Biochemist: What surface of the target does this minibinder cover?

Structural biologist: A mostly helical face of a DUF1871 domain-containing protein from Hymenobacter. The binder lays its sheet across exposed hydrophobic side chains, with charged ones around the rim. All structures and binding outcomes here are computational estimates, and none has been measured.

Biochemist: The target sequence is: MVTLTEHLFTQVNAVLAEWNPIGVPDGPAQDEYQPYVAIVVETWNRSRDVEAALVWVYTQPLGYDINPAFSRATRRFASQLNQLLQAQEGA

The starting binder is: NKKKEKVLKIIKEIVKKIIKKLGYEIIKIKILPFPDDDNSYIVYVKVRDPNKKKIIYIFIDVDLDLDDDDDEVIVEYEVRFLIVDKN

This is the structural model for those sequences.
Amino acid sequence: MVTLTEHLFTQVNAVLAEWNPIGVPDGPAQDEYQPYVAIVVETWNRSRDVEAALVWVYTQPLGYDINPAFSRATRRFASQLNQLLQAQEGA
Amino acid sequence: NKKKEKVLKIIKEIVKKIIKKLGYEIIKIKILPFPDDDNSYIVYVKVRDPNKKKIIYIFIDVDLDLDDDDDEVIVEYEVRFLIVDKN
């Protein structure tokens, strides 16, 4: 189980902002994905399937259709999030 | 559908009451159904503390307990606060 702390929020948000699947400018990207941080962390705690959470975010609340470039990027950033969240469980 | 809209309205009112009681000003609310659970919601609230002039991010877990017999919605909720200061 991972607890969403201020530090973890900042770390996860930074990865989501870098992921930036809808391509907003860098400034707005720091705010755009904040609502989804808790979804990512809770999905890790429930199922560990962070990639599915990112796909859900893109397709449901954001309302976009998947495409190959999105899928490749999302797999990469999901792997990055998995590493981050796995490191948090050891604490 | 009308049931989902009713639920979202109830959640929004619960959240507004909580935030008002804390003395914060609401900047943004986003109500997200959890992907695998039709009865679970995560609510993101961006607020301002007018006394300390800082931005606070709050996440609230809302779990529904619906009464199927009466078309009434009974909402049980837990509040998980995460307060993040914006520098």

Each mutant is compared with the baseline, the best design so far. What does S40I do on the binder's second strand?

Structural biologist: Ser40 only grazes the target's Arg46. With isoleucine, predicted affinity rises, and this becomes the baseline. Ile40 makes the same faint contact, and the binder's Arg80 loses its salt bridge to the target's Glu42, so the contacts don't explain the gain. Perhaps a larger side chain suits this strand better than serine.

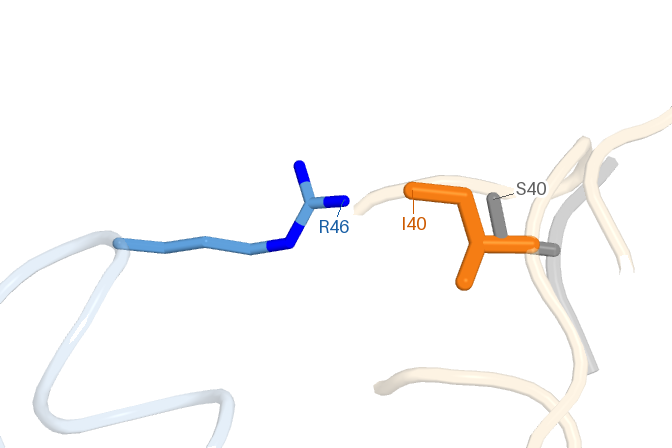
S40I beside the target's Arg46, with the old side chain gray, the new one orange and target residues blue. Throughout, dashed lines are the polar contacts of just the one model drawn; the text goes by what most predictions agree on, which may be fewer bonds.

Biochemist: What about K46R, on the same strand?

Structural biologist: The binder's Lys46 just reaches the target's Asp31. Predicted affinity holds steady, so lysine stays. The arginine does form a salt bridge with Asp31, but an exposed ion pair may barely repay the cost of displacing water.

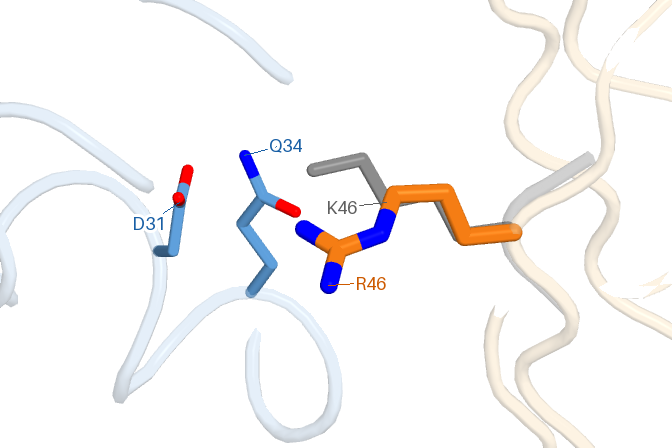
K46R with the target's Asp31 and Gln34.

Biochemist: And L32Y, on the first strand?

Structural biologist: Leu32 rests against the target's Pro35, Tyr36 and Ile39. Predicted affinity falls sharply, and leucine is kept. The mutant has no reliable modelled pose, so its contacts can't be read. A long, rigid ring with a hydroxyl may fit this hydrophobic patch less easily.

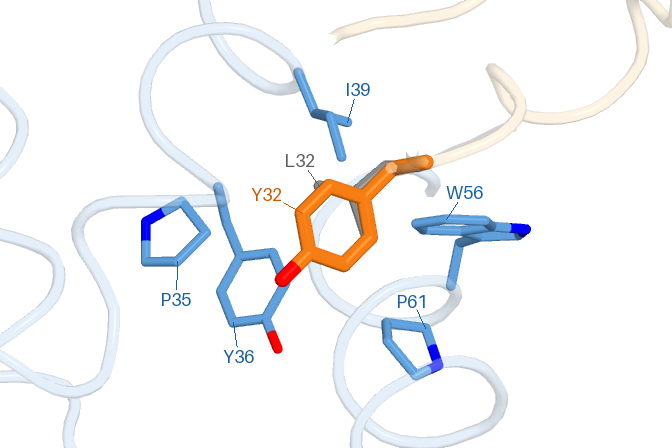
L32Y with the target's Pro35, Tyr36, Ile39, Trp56 and Pro61.

Biochemist: How does K30V+D61Y fare?

Structural biologist: Lys30, on the first strand, lies against the target's Pro35 and Tyr36. Asp61, on the third, sits near the target's Glu42, which is also negative. Predicted affinity rises, and both replacements enter the baseline. Val30 keeps the Pro35 contact, while Tyr61 brushes the target's Leu4, Ala38 and Glu42. The binder's Arg80 regains its bridge to Glu42, though its Leu82 loses packing. Relief of charge repulsion is plausible, but this pair can't apportion the credit.

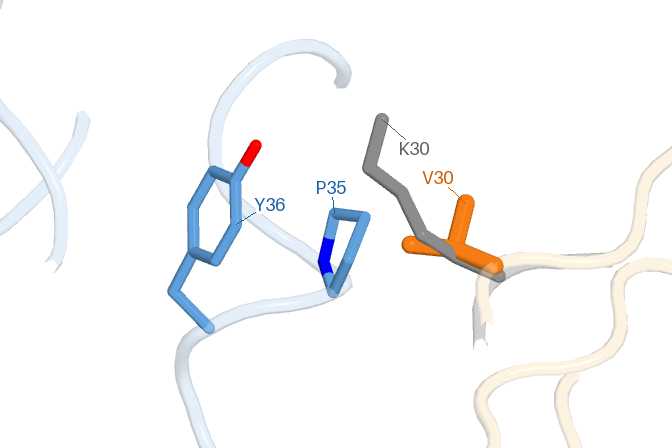
K30V with the target's Pro35 and Tyr36.

Biochemist: What happens with I83D, in the loop after the fourth strand?

Structural biologist: Ile83 leans on the target's Glu6 and Phe9. There is a rise in predicted affinity, so Asp83 is carried forward. Its backbone hydrogen-bonds to Glu6, and the binder's Tyr57 gains packing on Phe9 and a hydrogen bond to the target's Gln34, although the Arg80 bridge goes again. An acid near Glu6 isn't an obvious benefit, so I suspect the binder simply settles better.

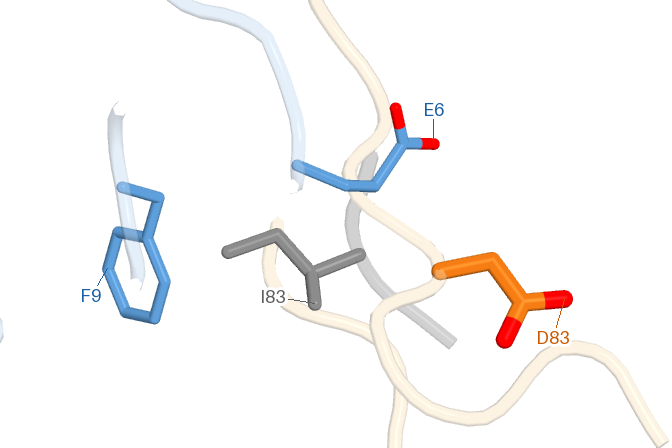
I83D with the target's Glu6 and Phe9.

Biochemist: Suppose Y61D restores the original aspartate.

Structural biologist: Tyr61 is in light contact with the target's Leu4, Ala38 and Glu42. Predicted affinity falls, so tyrosine remains. Asp61 holds no lasting contact, and the binder's Lys86 loses a salt bridge with the target's Glu6. This isolates position 61: tyrosine is favored, probably because it offers some nonpolar surface without putting negative charge near Glu42.

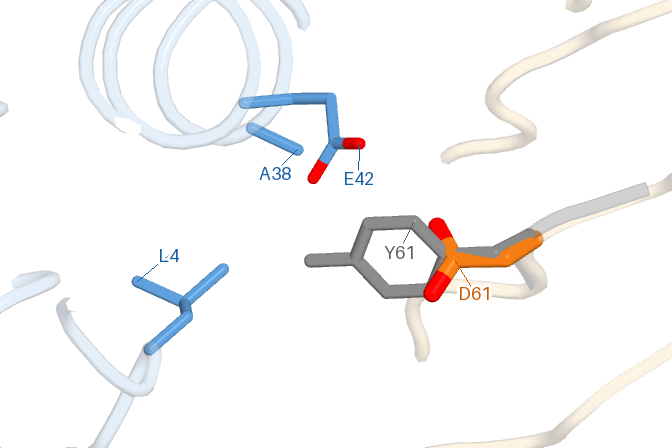
Y61D with the target's Leu4, Ala38 and Glu42.

Biochemist: What about P35S, in the loop after the binder's first strand?

Structural biologist: That proline nestles against the target's Ile39 and Trp56. Predicted affinity is essentially unchanged, and the baseline stands. Ser35 only skims the target's Arg46, but the binder's Phe34 picks up packing on Ile39 and a backbone hydrogen bond to that arginine. The loop seems able to rearrange and compensate.

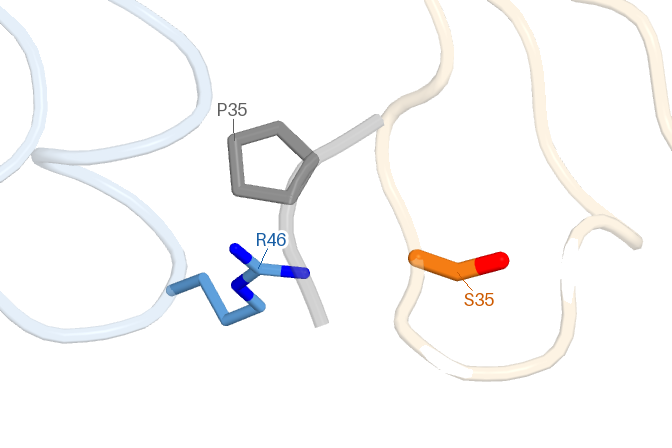
P35S near the target's Arg46, with the old binder laid onto the new pose.

Biochemist: And Y57P, on the third strand?

Structural biologist: Tyr57 packs against the target's Phe9 and Gln34, and hydrogen-bonds to the latter. Here predicted affinity falls, and tyrosine stays. Pro57 still meets Phe9 but loses Gln34, and the binder's Asp83 gives up its hydrogen bond to the target's Glu6. Proline also lacks a backbone amide hydrogen, so it may disturb the sheet.

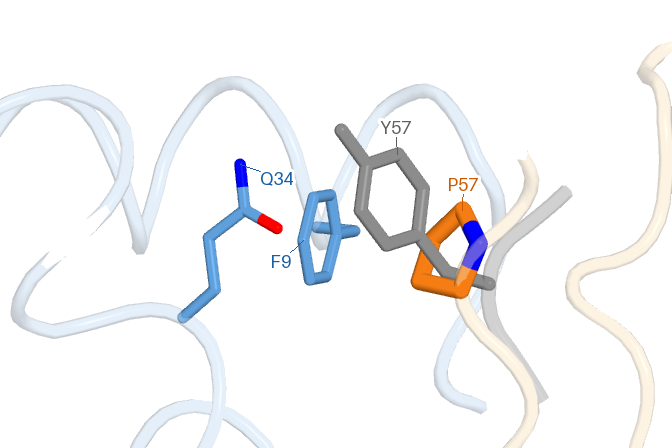
Y57P with the target's Phe9 and Gln34.

Biochemist: What comes of F34L+L82V?

Structural biologist: Phe34, in a loop, covers the target's Glu42, Thr43 and Arg46. Leu82, on the fourth strand, contacts the target's Leu4, Thr5, Glu6 and Phe9. The pair makes predicted affinity fall and is dropped. Leu34 no longer reaches Thr43, nor Val82 Thr5, while the binder's Asp36 and Asp37 gain salt bridges to the target's Arg46. Reduced packing is a likely cause, but either replacement could be responsible.

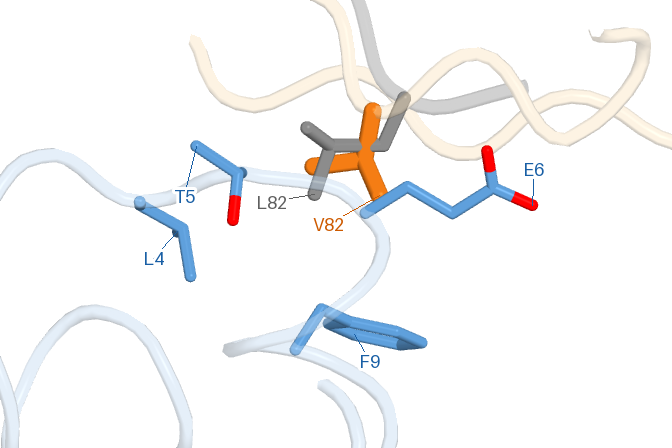
L82V with the target's Leu4, Thr5, Glu6 and Phe9.

Biochemist: How about N1S+I18V+K46R+E72P?

Structural biologist: The binder's Asn1 at the chain's start, Ile18 in the helix and Glu72 on the fourth strand have no stable target contacts, and its Lys46 grazes the target's Asp31. Predicted affinity rises, and all four join the baseline. Arg46 bridges to Asp31, while the others remain off the interface. Since K46R alone was neutral on an earlier baseline, the bridge can't simply take the credit. Effects on the binder's fold may contribute.

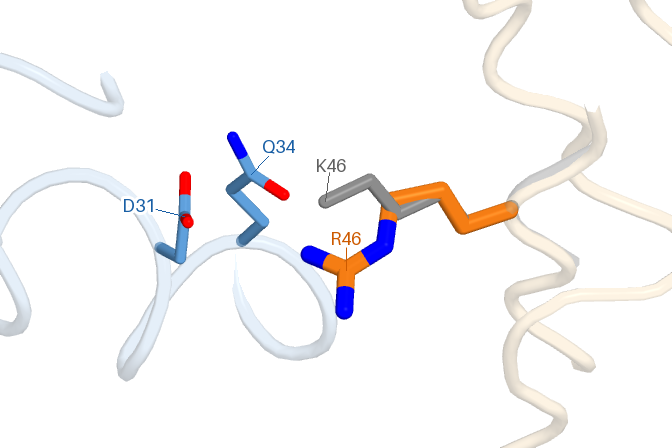
K46R with the target's Asp31 and Gln34.

Biochemist: What does L8K do in the binder's helix?

Structural biologist: Leu8 has no regular contact with the target. Predicted affinity stays level, and leucine is retained. Lys8 is also away from the interface. The bridge from the binder's Lys86 to the target's Glu6 disappears, suggesting that it is dispensable.

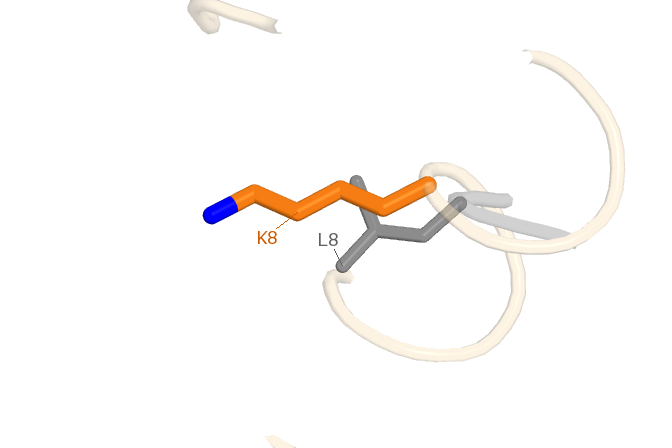
L8K, with no target residue close enough to draw.

Biochemist: And Y44V, on the second strand?

Structural biologist: Tyr44 hydrogen-bonds to the target's Gln34 and packs against both Gln34 and Pro35. Predicted affinity falls steeply, so tyrosine stays. Val44 touches only Pro35. The binder's Leu32 also loses that proline, and its Arg46 parts from the target's Asp31. Valine suits a strand, so the likelier problem is the missing ring and hydroxyl, which seem to anchor this region.

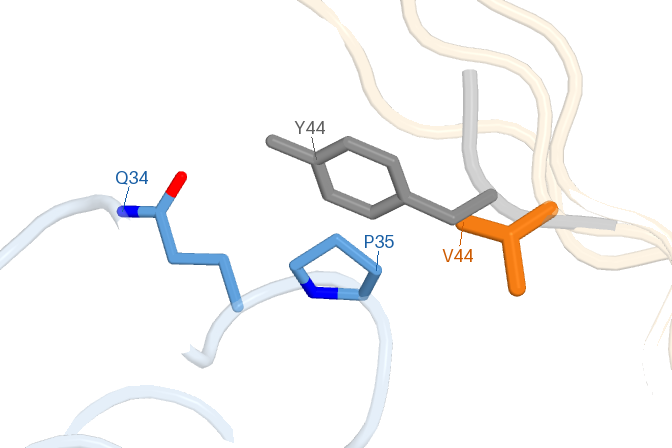
Y44V with the target's Gln34 and Pro35.

Biochemist: What is the result of L32Y+F34M+I42M+F81S?

Structural biologist: Leu32 now contacts the target's Pro35, Tyr36, Ile39, Trp56 and Pro61, and Phe34 its Glu42, Thr43 and Arg46. Ile42, on the second strand, packs against the target's Ala38, Ile39 and Glu42, while Phe81, on the fourth, brushes its Glu6. Predicted affinity falls, and none is adopted.

Tyr32 does find a place this time, hydrogen-bonding to the backbone of the target's Pro35, but it loses Pro61. Met34 trades Thr43 for Ile39, Met42 keeps only Ala38, and Ser81 still brushes Glu6. Thinner central packing may be the cost, though no single replacement can be blamed.

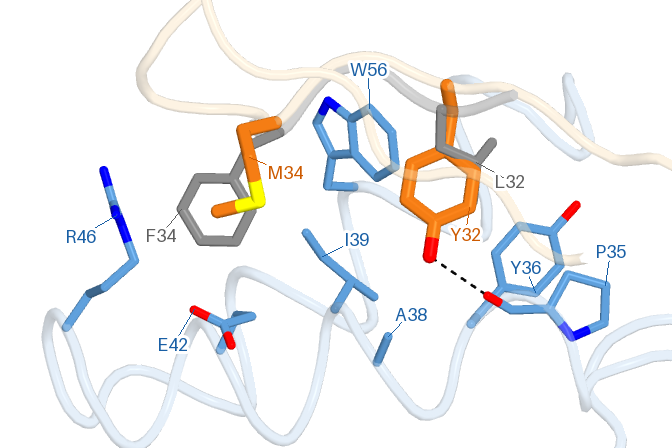
L32Y and F34M with the target's Pro35, Tyr36, Ala38, Ile39, Glu42, Arg46 and Trp56.

Biochemist: What about I14F+Y57P?

Structural biologist: Ile14, in the helix, is off the interface, and Tyr57 engages the target's Phe9 and Gln34. This mutant's predicted affinity falls, leaving the baseline in place. Phe14 makes no lasting target contact, and Pro57 again loses Gln34. That echoes Y57P alone, so proline is the likely cause.

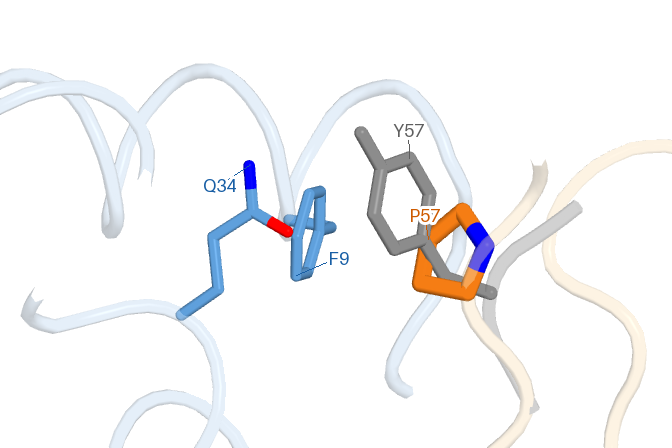
Y57P with the target's Phe9 and Gln34.

Biochemist: And I40M+R80S?

Structural biologist: Ile40 grazes the target's Arg46, and Arg80, on the fourth strand, lies against its Leu4. Predicted affinity hardly moves, so neither is kept. Met40 packs on the target's Glu42, Ser80 scarcely reaches Leu4, and the binder's Asp37 bridges to the target's Arg46. Either both positions are tolerant or the effects cancel.

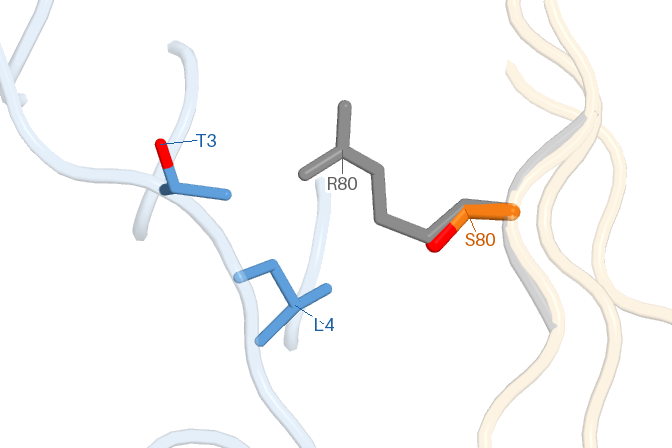
R80S with the target's Thr3 and Leu4.

Biochemist: What does F34L do by itself?

Structural biologist: Phe34 spans the target's Glu42, Thr43 and Arg46. Predicted affinity is about the same, and phenylalanine remains. Leu34 loses Thr43, but the binder's Asp36 and Asp37 pair with the target's Arg46, perhaps compensating. That points to L82V as the likelier cause of the fall with F34L+L82V, although the baseline has since changed.

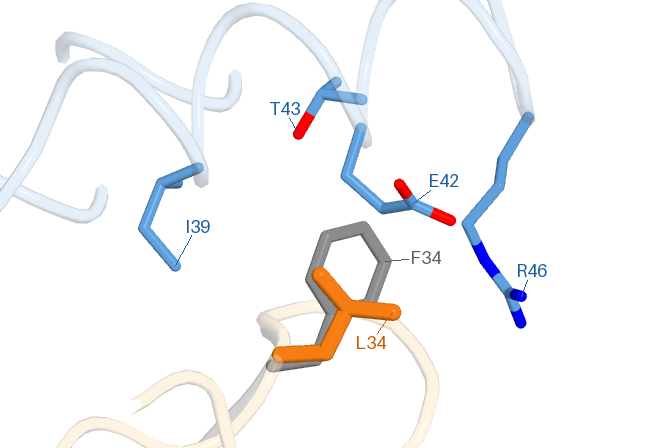
F34L with the target's Ile39, Glu42, Thr43 and Arg46.

Biochemist: How does I11L fare?

Structural biologist: Ile11 is a helix residue with no settled target contact. Predicted affinity shows no real change, so the baseline holds. Leu11 is likewise off the interface, and the binder's Phe59 adds a contact with the target's Pro35 to no evident benefit. Such similar side chains probably serve the helix equally well.

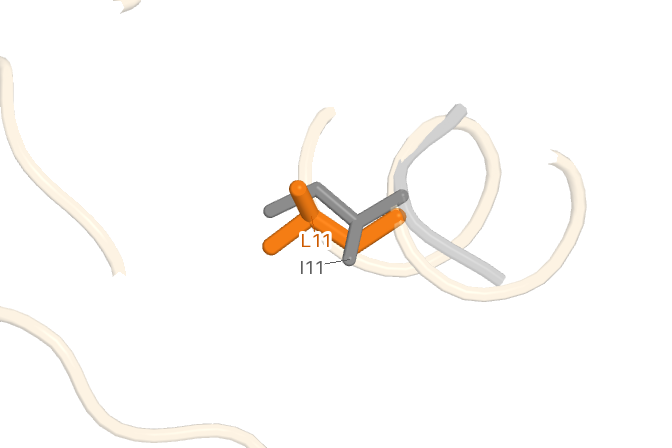
I11L, with no target residue near enough to show.

Biochemist: And K16E, in the same helix?

Structural biologist: Lys16 doesn't engage the target. Reversing its charge leaves predicted affinity level, and lysine stays. Glu16 makes no stable contact either, so this charge is presumably too remote to matter.

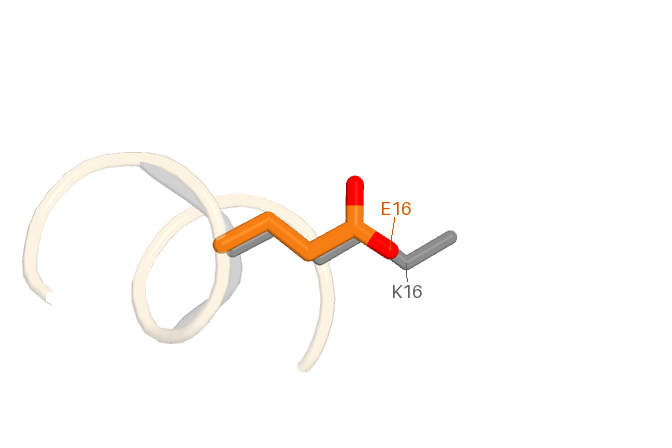
K16E, with no target residue within drawing range.

Biochemist: What about V30K+I40R?

Structural biologist: Val30 rests on the target's Pro35, and Ile40 skims its Arg46. Predicted affinity is much as before, and the baseline is unchanged. Lys30 still packs on Pro35. Arg40 bridges to the target's Glu42 but also approaches its positive Arg46, so attraction and repulsion may offset. The result fits the idea that Tyr61 mattered more than Val30 earlier.

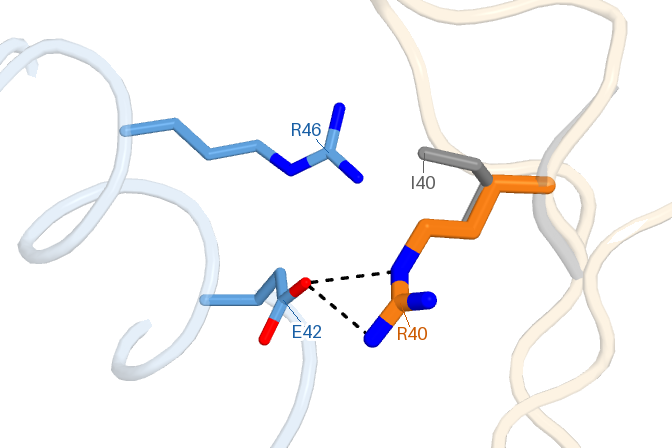
I40R with the target's Glu42 and Arg46.

Biochemist: Which design is best overall?

Structural biologist: The one carrying N1S+I18V+K30V+S40I+K46R+D61Y+E72P+I83D. Its predicted affinity is far above the starting binder's, and its interface is modelled with confidence.

Its sequence is: SKKKEKVLKIIKEIVKKVIKKLGYEIIKIVILPFPDDDNIYIVYVRVRDPNKKKIIYIFIYVDLDLDDDDDPVIVEYEVRFLDVDKN

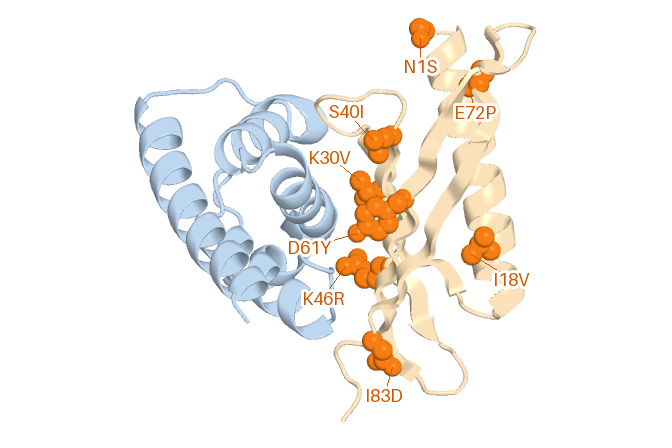
The final complex, with the target pale blue, the binder pale orange and side chains that differ from the start as orange spheres.

Biochemist: So what does this target want from a binder?

Structural biologist: The predictions favor a sheet that combines hydrophobic packing with well-placed hydrogen bonds. The clearest preferences are the binder's Leu32, on the patch around the target's Pro35, Tyr36 and Ile39, and its Tyr44 and Tyr57, whose rings and hydroxyls can engage the target's Gln34. Leucine at binder position 82 appears useful against the target's Leu4 and Phe9. The binder's Ile42 and Phe59 cover the target's Ala38, though neither is tested alone.

Elsewhere on the binder, the predictions prefer isoleucine to serine at 40, tyrosine to aspartate at 61, and aspartate to isoleucine at 83. Its loop positions 34 and 35 tolerate some change, and extra salt bridges at the rim are no dependable route to higher predicted affinity. The things to avoid are tyrosine at 32, a small side chain at 44, proline at 57, and an acid at 61 facing the target's Glu42.